Nanobody variants against the CobE/GbiG C-terminal domain-containing protein of Acetobacteraceae

The target has a single tryptophan, and it sits where a helix ends and a short loop begins, in the middle of the surface this nanobody was modelled to cover. The target is the CobE/GbiG C-terminal domain-containing protein from Acetobacteraceae, and the sequence below may be only one domain of it. Its family name links it to the synthesis of cobalamin (vitamin B12).

Target sequence: MIVGGLGCRLEASPEAMVEVVKQAIATWGLPHCFAVPPFRARHAAVQAVAQFFSLPVRTVDLLALASAQPRCLTHSERARITMGFGSIAEGCALAALGPQGRLLGARLAGEGVTCAFATRAGRVFSR

Starting nanobody: QVQLVETGGGLVQPGGSLKLSCAASGSISSFNSMGWYRQAPGKQRELVATMNSSGSTLSEDSVKGRFTISRDNAKNTVYLQMNSLKPEDTAVYYCNAVRADDSYERYWGQGTQVTVSS

Folding the sequences together gives this model.
């Protein structure tokens, strides 16, 4: 299962988000869903991605997003100050998969937009 | 190690059809996604169509409505049905598969030539 985490500024254009996701898909394959923070779930850029790719968008729990921050590869000081999280796209992708999530790479960035893909690191066999 | 083998390429007239096949050496249900890329001489490789393990698909705008990606899990094969072929579809077509469980792995086939010419 591959999850695409999305980050954007309030002024981000829908077209910029679709473009950065196209780059991510060309690099890492088609994801199963996107993941966003609750405060961006209705943003026009997020809605455009869901519509253009015909894939579901999930909101992530903010506590899970916070817990994922140490596992992120990149951080934005602006995002940390304005939204409380330094890594939105990477953090949302990891939060959607839980503690076993692993980034496929550092976020890709466009104008006011970011995208990062993650997958589960593997199955845990405890029996 | 996974192997991908493409077949079905060839020479076809404009307006014609071809069906590409990509047979995998293992179960295709284990891949997170499979798809087709193409590369014309002197150009970068570009995505043509892709499908995830849930059956959702994405096709490039220039092939939408003409090309259809599908799969047969029993045969471990993914297909690209190409209709209404145009000279600009001339390229080497590559099968691609992504498995992202314990590690990220991306597999490519050897490519099959498609030539659309009168």

Nothing here was measured at the bench: the structures are computed, and each effect was called from how favorably a structure prediction model rated the interface. Residues are numbered sequentially along each chain, not by an antibody scheme.

The tryptophan is target Trp28. Before it in the helix come Lys22, Ile25, Ala26 and Thr27; after it comes the loop Gly29, Leu30, Pro31 and His32. Target Phe52 and Phe53 lie on one side, and the strand residues Ile2 and Thr119 on another. In the starting model, CDR2 of the binder covered the Leu30 loop, while CDR3 reached Trp28, Leu104 and Thr119 of the target. Each variant below was compared with the current lead, which at first was the starting nanobody.

1. The first variant put leucine in place of Asn52, in CDR2. Asn52 packed against target Leu30 and His32, and its side chain hydrogen-bonded to the backbone of target Pro31. Predicted affinity was much lower, and the lead stayed as it was. The model gave no trustworthy placement for the variant, so there were no new contacts to read. A likely reason is that leucine is greasy and cannot replace the hydrogen bond of the amide.

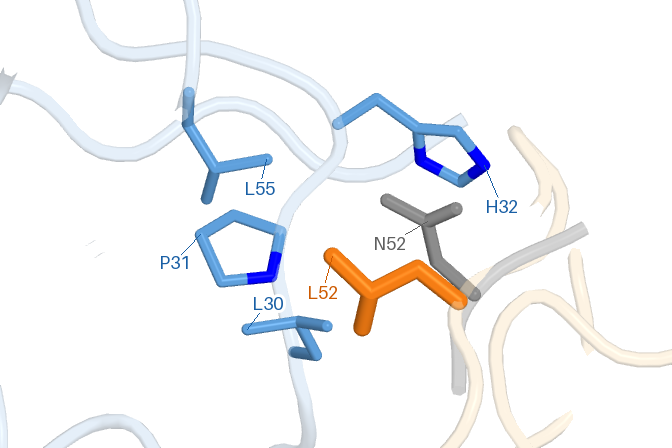
Binder Leu52 laid onto the earlier pose, with the old Asn52 and target Leu30, Pro31, His32 and Leu55; old side chain gray, new one orange, target residues blue. Only one of the repeated predictions is pictured each time, with dashes for its possible hydrogen bonds; the description keeps to bonds found in a majority of the models.

2. Next came threonine in place of Ser54, also in CDR2. Ser54 sat at the edge of the interface, with only slight contact to target His32. The swap was predicted to be strongly deleterious and was not kept. The binder could no longer be placed with confidence. So light a contact does not explain so large a drop; the added bulk of threonine may have disturbed the loop, but that is a guess.

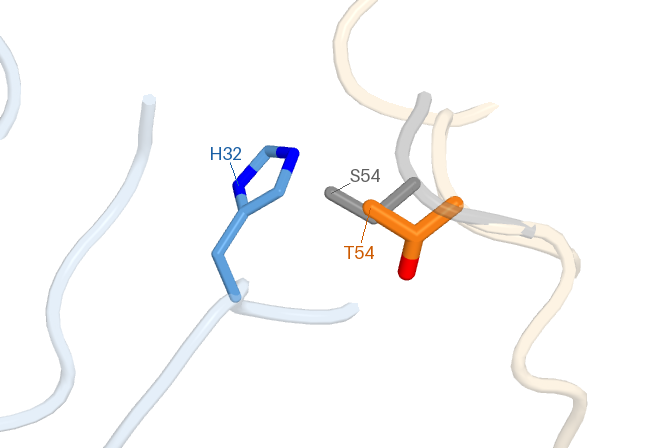
Threonine in place of binder Ser54, near target His32.

3. Serine in place of Thr50 was tried at the start of the same CDR2 stretch. Thr50 rested against target Leu30. This variant was predicted to bind far more weakly, so Thr50 remained in the lead. Again no dependable pose came out. Serine lacks threonine's methyl group, and losing that small greasy surface against a leucine probably hurt.

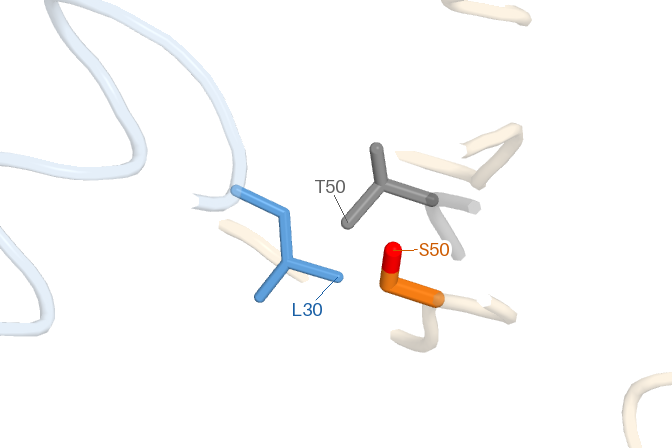
Serine in place of binder Thr50, near target Leu30.

4. The same position then received lysine in place of Thr50, a long charged side chain where a compact one had touched target Leu30. Computed binding went down sharply, and the lead was unchanged. The interface was not modelled reliably. The likely problem is a positive charge, with extra length, set against a greasy leucine.

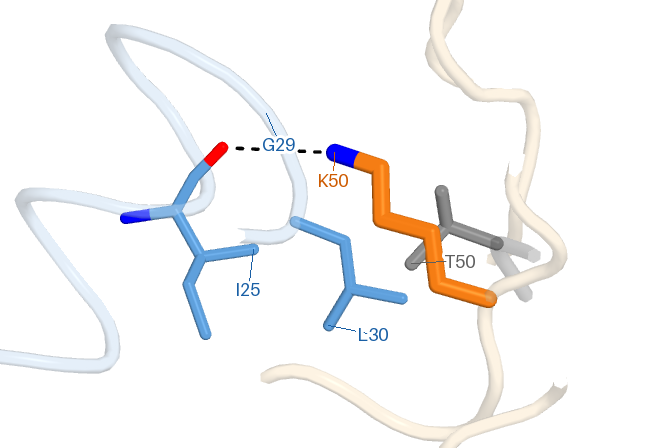
Lysine in place of binder Thr50, near target Ile25, Gly29 and Leu30.

5. Alanine in place of Ser53 removed a single hydroxyl from CDR2. That serine's side chain hydrogen-bonded to target His32. The swap was expected to hurt badly, and Ser53 was retained. No confident arrangement was left to compare. Alanine cannot make the hydrogen bond to the histidine, which is the simplest explanation.

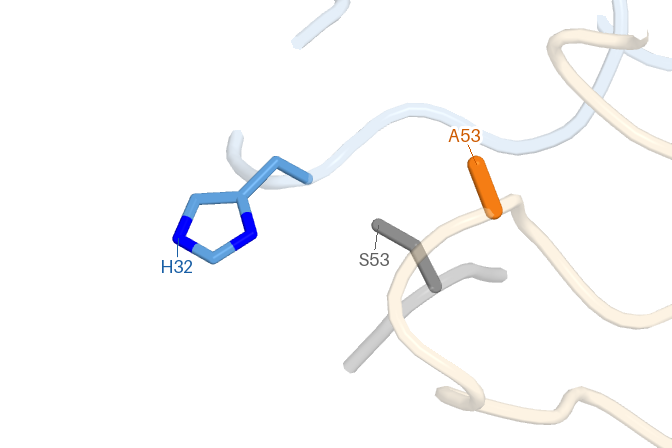
Alanine in place of binder Ser53, near target His32.

6. Attention moved to CDR3 with leucine in place of Val98. The valine lay near target Ile2, Trp28 and Gly29 but made only light contact with them. Predicted affinity was far lower for this variant, and the lead did not change. The model lost its grip on the complex. Both side chains are greasy, so polarity is not the issue; the larger leucine may simply have had too little room.

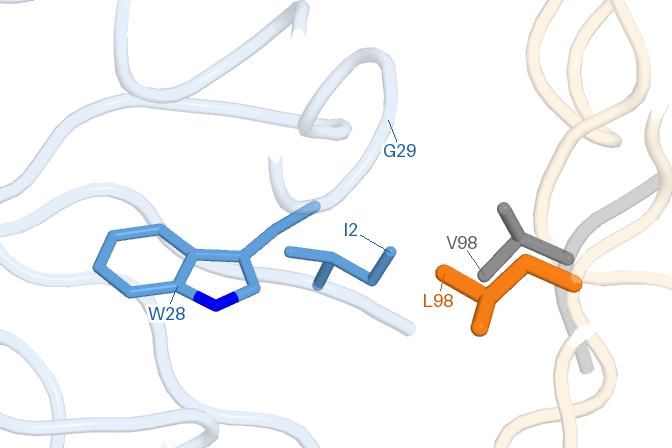
Leucine in place of binder Val98, near target Ile2, Trp28 and Gly29.

7. Glutamate in place of Asp102 kept the negative charge in CDR3 and lengthened the side chain. Asp102 of the binder used its backbone to hydrogen-bond to Arg102 of the target, which happens to share its number. The swap was predicted to be neutral, and the lead kept its aspartate. In the new model that hydrogen bond was gone and Glu102 packed against target Gly122 instead. The charge was unchanged, and one contact seems to have made up for the other.

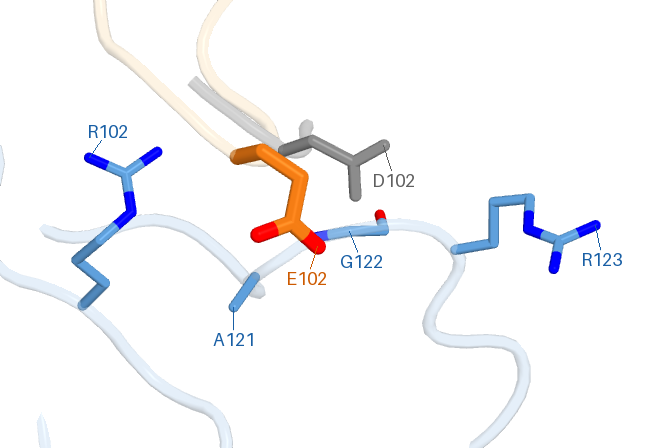
Glutamate in place of binder Asp102, near target Arg102, Ala121, Gly122 and Arg123.

8. Back in CDR2, histidine in place of Ser54 set a ring beside target His32, which the serine had only grazed. This variant was predicted to bind much more weakly and was dropped. It gave no reliable pose. The contacts say little about why, though histidine, like threonine at this position, is bulkier than serine.

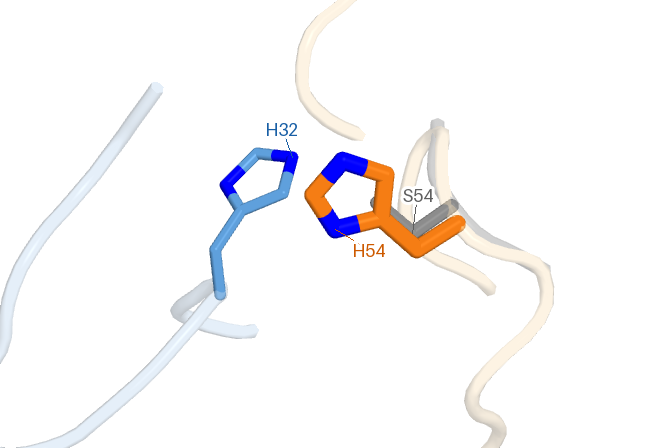
Histidine in place of binder Ser54, near target His32.

9. Isoleucine in place of Asn52 returned to the residue that packed on target Leu30 and His32 and hydrogen-bonded to the backbone of target Pro31. It was expected to hurt a great deal, and Asn52 stayed. The model could not settle the complex. Isoleucine, like leucine, has no polar group to offer the Pro31 backbone, which probably matters.

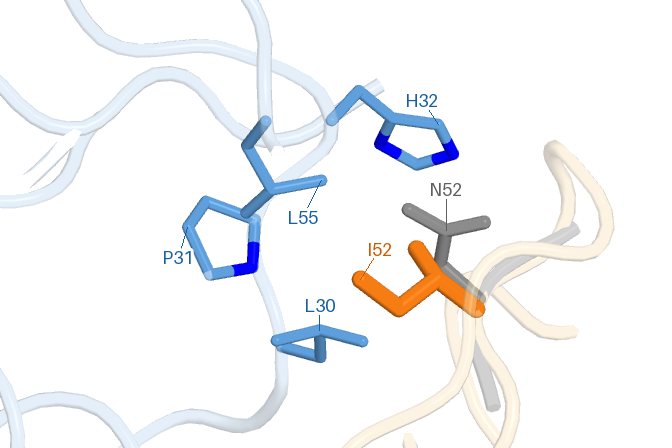
Binder Ile52 laid onto the earlier pose, with the old Asn52 and target Leu30, Pro31, His32 and Leu55.

10. In CDR3, glycine in place of Ser103 took away a side chain that had only brushed target Arg102. Predicted affinity was higher, and Gly103 was carried forward in a new current lead. The backbone of Gly103 now hydrogen-bonded to target Thr119, while binder Ala100 gave up its own backbone hydrogen bond to that same threonine. Glycine's flexibility may have let the loop settle differently.

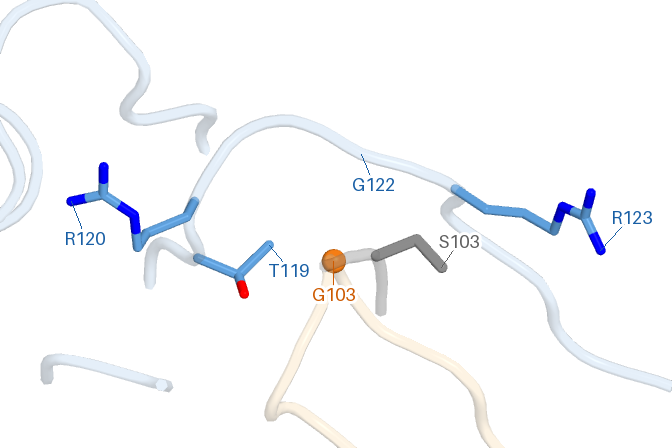
Glycine in place of binder Ser103, with the old binder laid onto the new pose, near target Thr119, Arg120, Gly122 and Arg123.

11. With Gly103 in place, leucine in place of Asn52 was tried again. In this lead Asn52 packed on target Leu30, and its hydrogen bond to Pro31 was not seen. Computed binding again went down by a large margin, and the lead stood. There was no usable pose. Loss of that hydrogen bond therefore cannot be the whole story; a greasy side chain may suit this spot poorly for other reasons, which the contacts do not show.

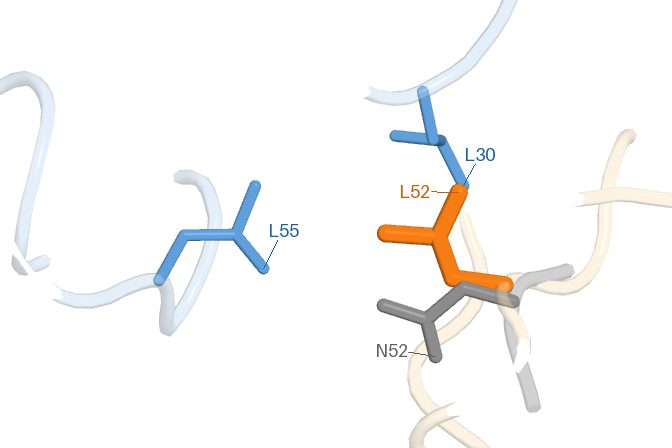
Binder Leu52 laid onto the lead's pose, with the old Asn52 and target Leu30 and Leu55.

12. Phenylalanine in place of Tyr104 removed one hydroxyl near the tip of CDR3. Tyr104 packed on target Ile2, Trp28, Leu104, Thr119 and Val124; its side chain hydrogen-bonded to the backbone of Trp28, and its backbone to the backbones of Arg123 and Phe125. The variant was predicted to bind more tightly, and Phe104 joined Gly103 in the lead. Phe104 kept only the packing on target Trp28 and Leu104. Binder Ala100 regained its backbone hydrogen bond to Thr119, while binder Tyr37 and Leu47 lost their contacts with target Ala26. The list of contacts grew shorter, so it does not explain the gain; a purely greasy ring may suit Trp28 and Leu104 better.

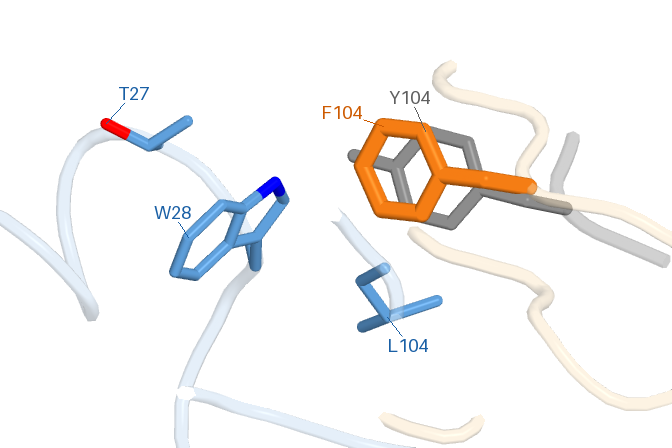
Phenylalanine in place of binder Tyr104, with the old binder laid onto the new pose, near target Thr27, Trp28 and Leu104.

13. Leucine in place of Ala100 enlarged a small CDR3 residue. Ala100 packed on target Ile2 and Thr119 and hydrogen-bonded to Thr119 through its backbone. The swap was predicted to be severely deleterious, and Ala100 was kept. The complex could not be modelled with confidence. Leucine is much larger than alanine, and crowding at this close contact is the likely cause.

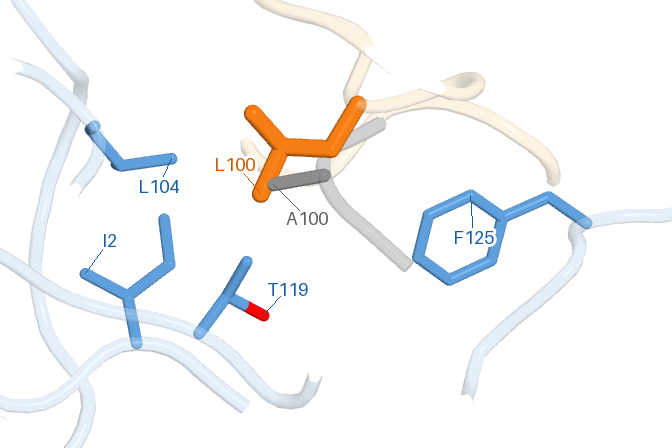
Leucine in place of binder Ala100, near target Ile2, Leu104, Thr119 and Phe125.

14. Tyrosine in place of Leu58 exchanged one large CDR2 side chain for an aromatic one. Leu58 packed on target Ile25, Leu30 and Phe53. The swap was predicted to be beneficial, and Tyr58 entered the lead beside Gly103 and Phe104. Tyr58 packed on target Leu30, Phe52 and Phe53. Binder Leu47 now covered Ile25 and Ala26, and the side chain of binder Tyr37 again hydrogen-bonded to the backbone of Ala26. An aromatic ring is a natural partner for two phenylalanines, which probably helped.

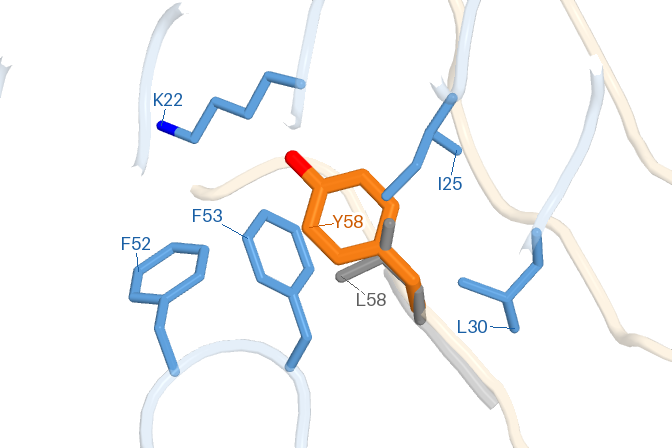
Tyrosine in place of binder Leu58, near target Lys22, Ile25, Leu30, Phe52 and Phe53.

15. Phenylalanine in place of Val98 brought a large ring to the CDR3 position that lay lightly against target Ile2 and Trp28. Predicted affinity was lower, and Val98 was kept. Phe98 did pack on target Ile2 and Leu104, but the whole pose shifted. Binder Phe104 left Trp28 for target Arg102 and Leu103, and Ala100 lost both its packing on Ile2 and its hydrogen bond to Thr119. The ring's bulk probably pushed better-placed neighbors aside.

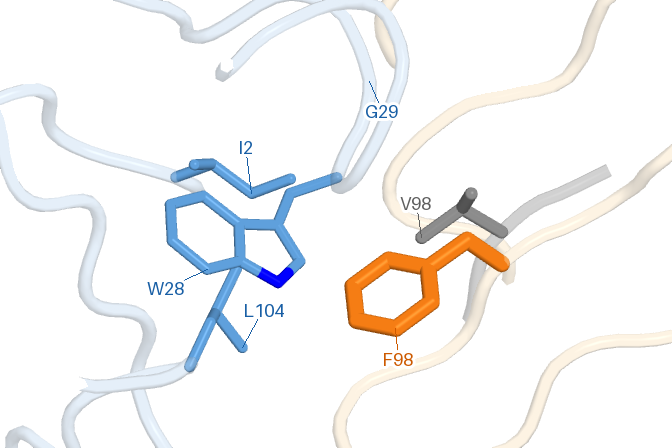
Phenylalanine in place of binder Val98, near target Ile2, Trp28, Gly29 and Leu104.

The best design overall was therefore the lead reached with the fourteenth variant, carrying Tyr58, Gly103 and Phe104. Its predicted affinity was far higher than that of the starting nanobody, and its interface was modelled with confidence.

Final design: QVQLVETGGGLVQPGGSLKLSCAASGSISSFNSMGWYRQAPGKQRELVATMNSSGSTYSEDSVKGRFTISRDNAKNTVYLQMNSLKPEDTAVYYCNAVRADDGFERYWGQGTQVTVSS

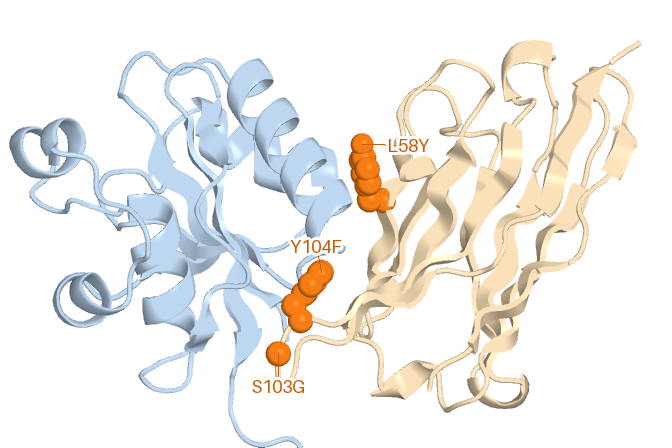
The whole final complex, with the target pale blue, the binder pale orange, and the side chains that differ from the start shown as orange spheres.

What this target wants from a binder

The predictions favored a CDR2 that fits the Leu30 loop closely. Position 50 needed a small side chain with a methyl group, since both serine and lysine failed there. Position 52 favored the polar asparagine over leucine or isoleucine, and position 53 a hydroxyl that can reach target His32. Position 54 was best left as serine, for reasons the contacts leave open. Position 58 favored an aromatic ring, tyrosine, against target Leu30, Phe52 and Phe53.

In CDR3, the predictions favored phenylalanine at position 104 against target Trp28 and Leu104, and glycine at 103. Position 100 called for something as small as alanine, close to target Ile2 and Thr119, and position 98 for nothing larger than valine. Position 102 tolerated either acidic residue. Around these, the final model also showed binder Asp61 in a salt bridge with target Lys22, and Arg106 hydrogen-bonded to the backbone of Ala26 and Thr27; neither position was varied, so their weight is unknown.

What to avoid, on this evidence, is extra bulk where CDR3 lies close to the target, charge against Leu30, and greasy replacements for the polar CDR2 residues that face Pro31 and His32.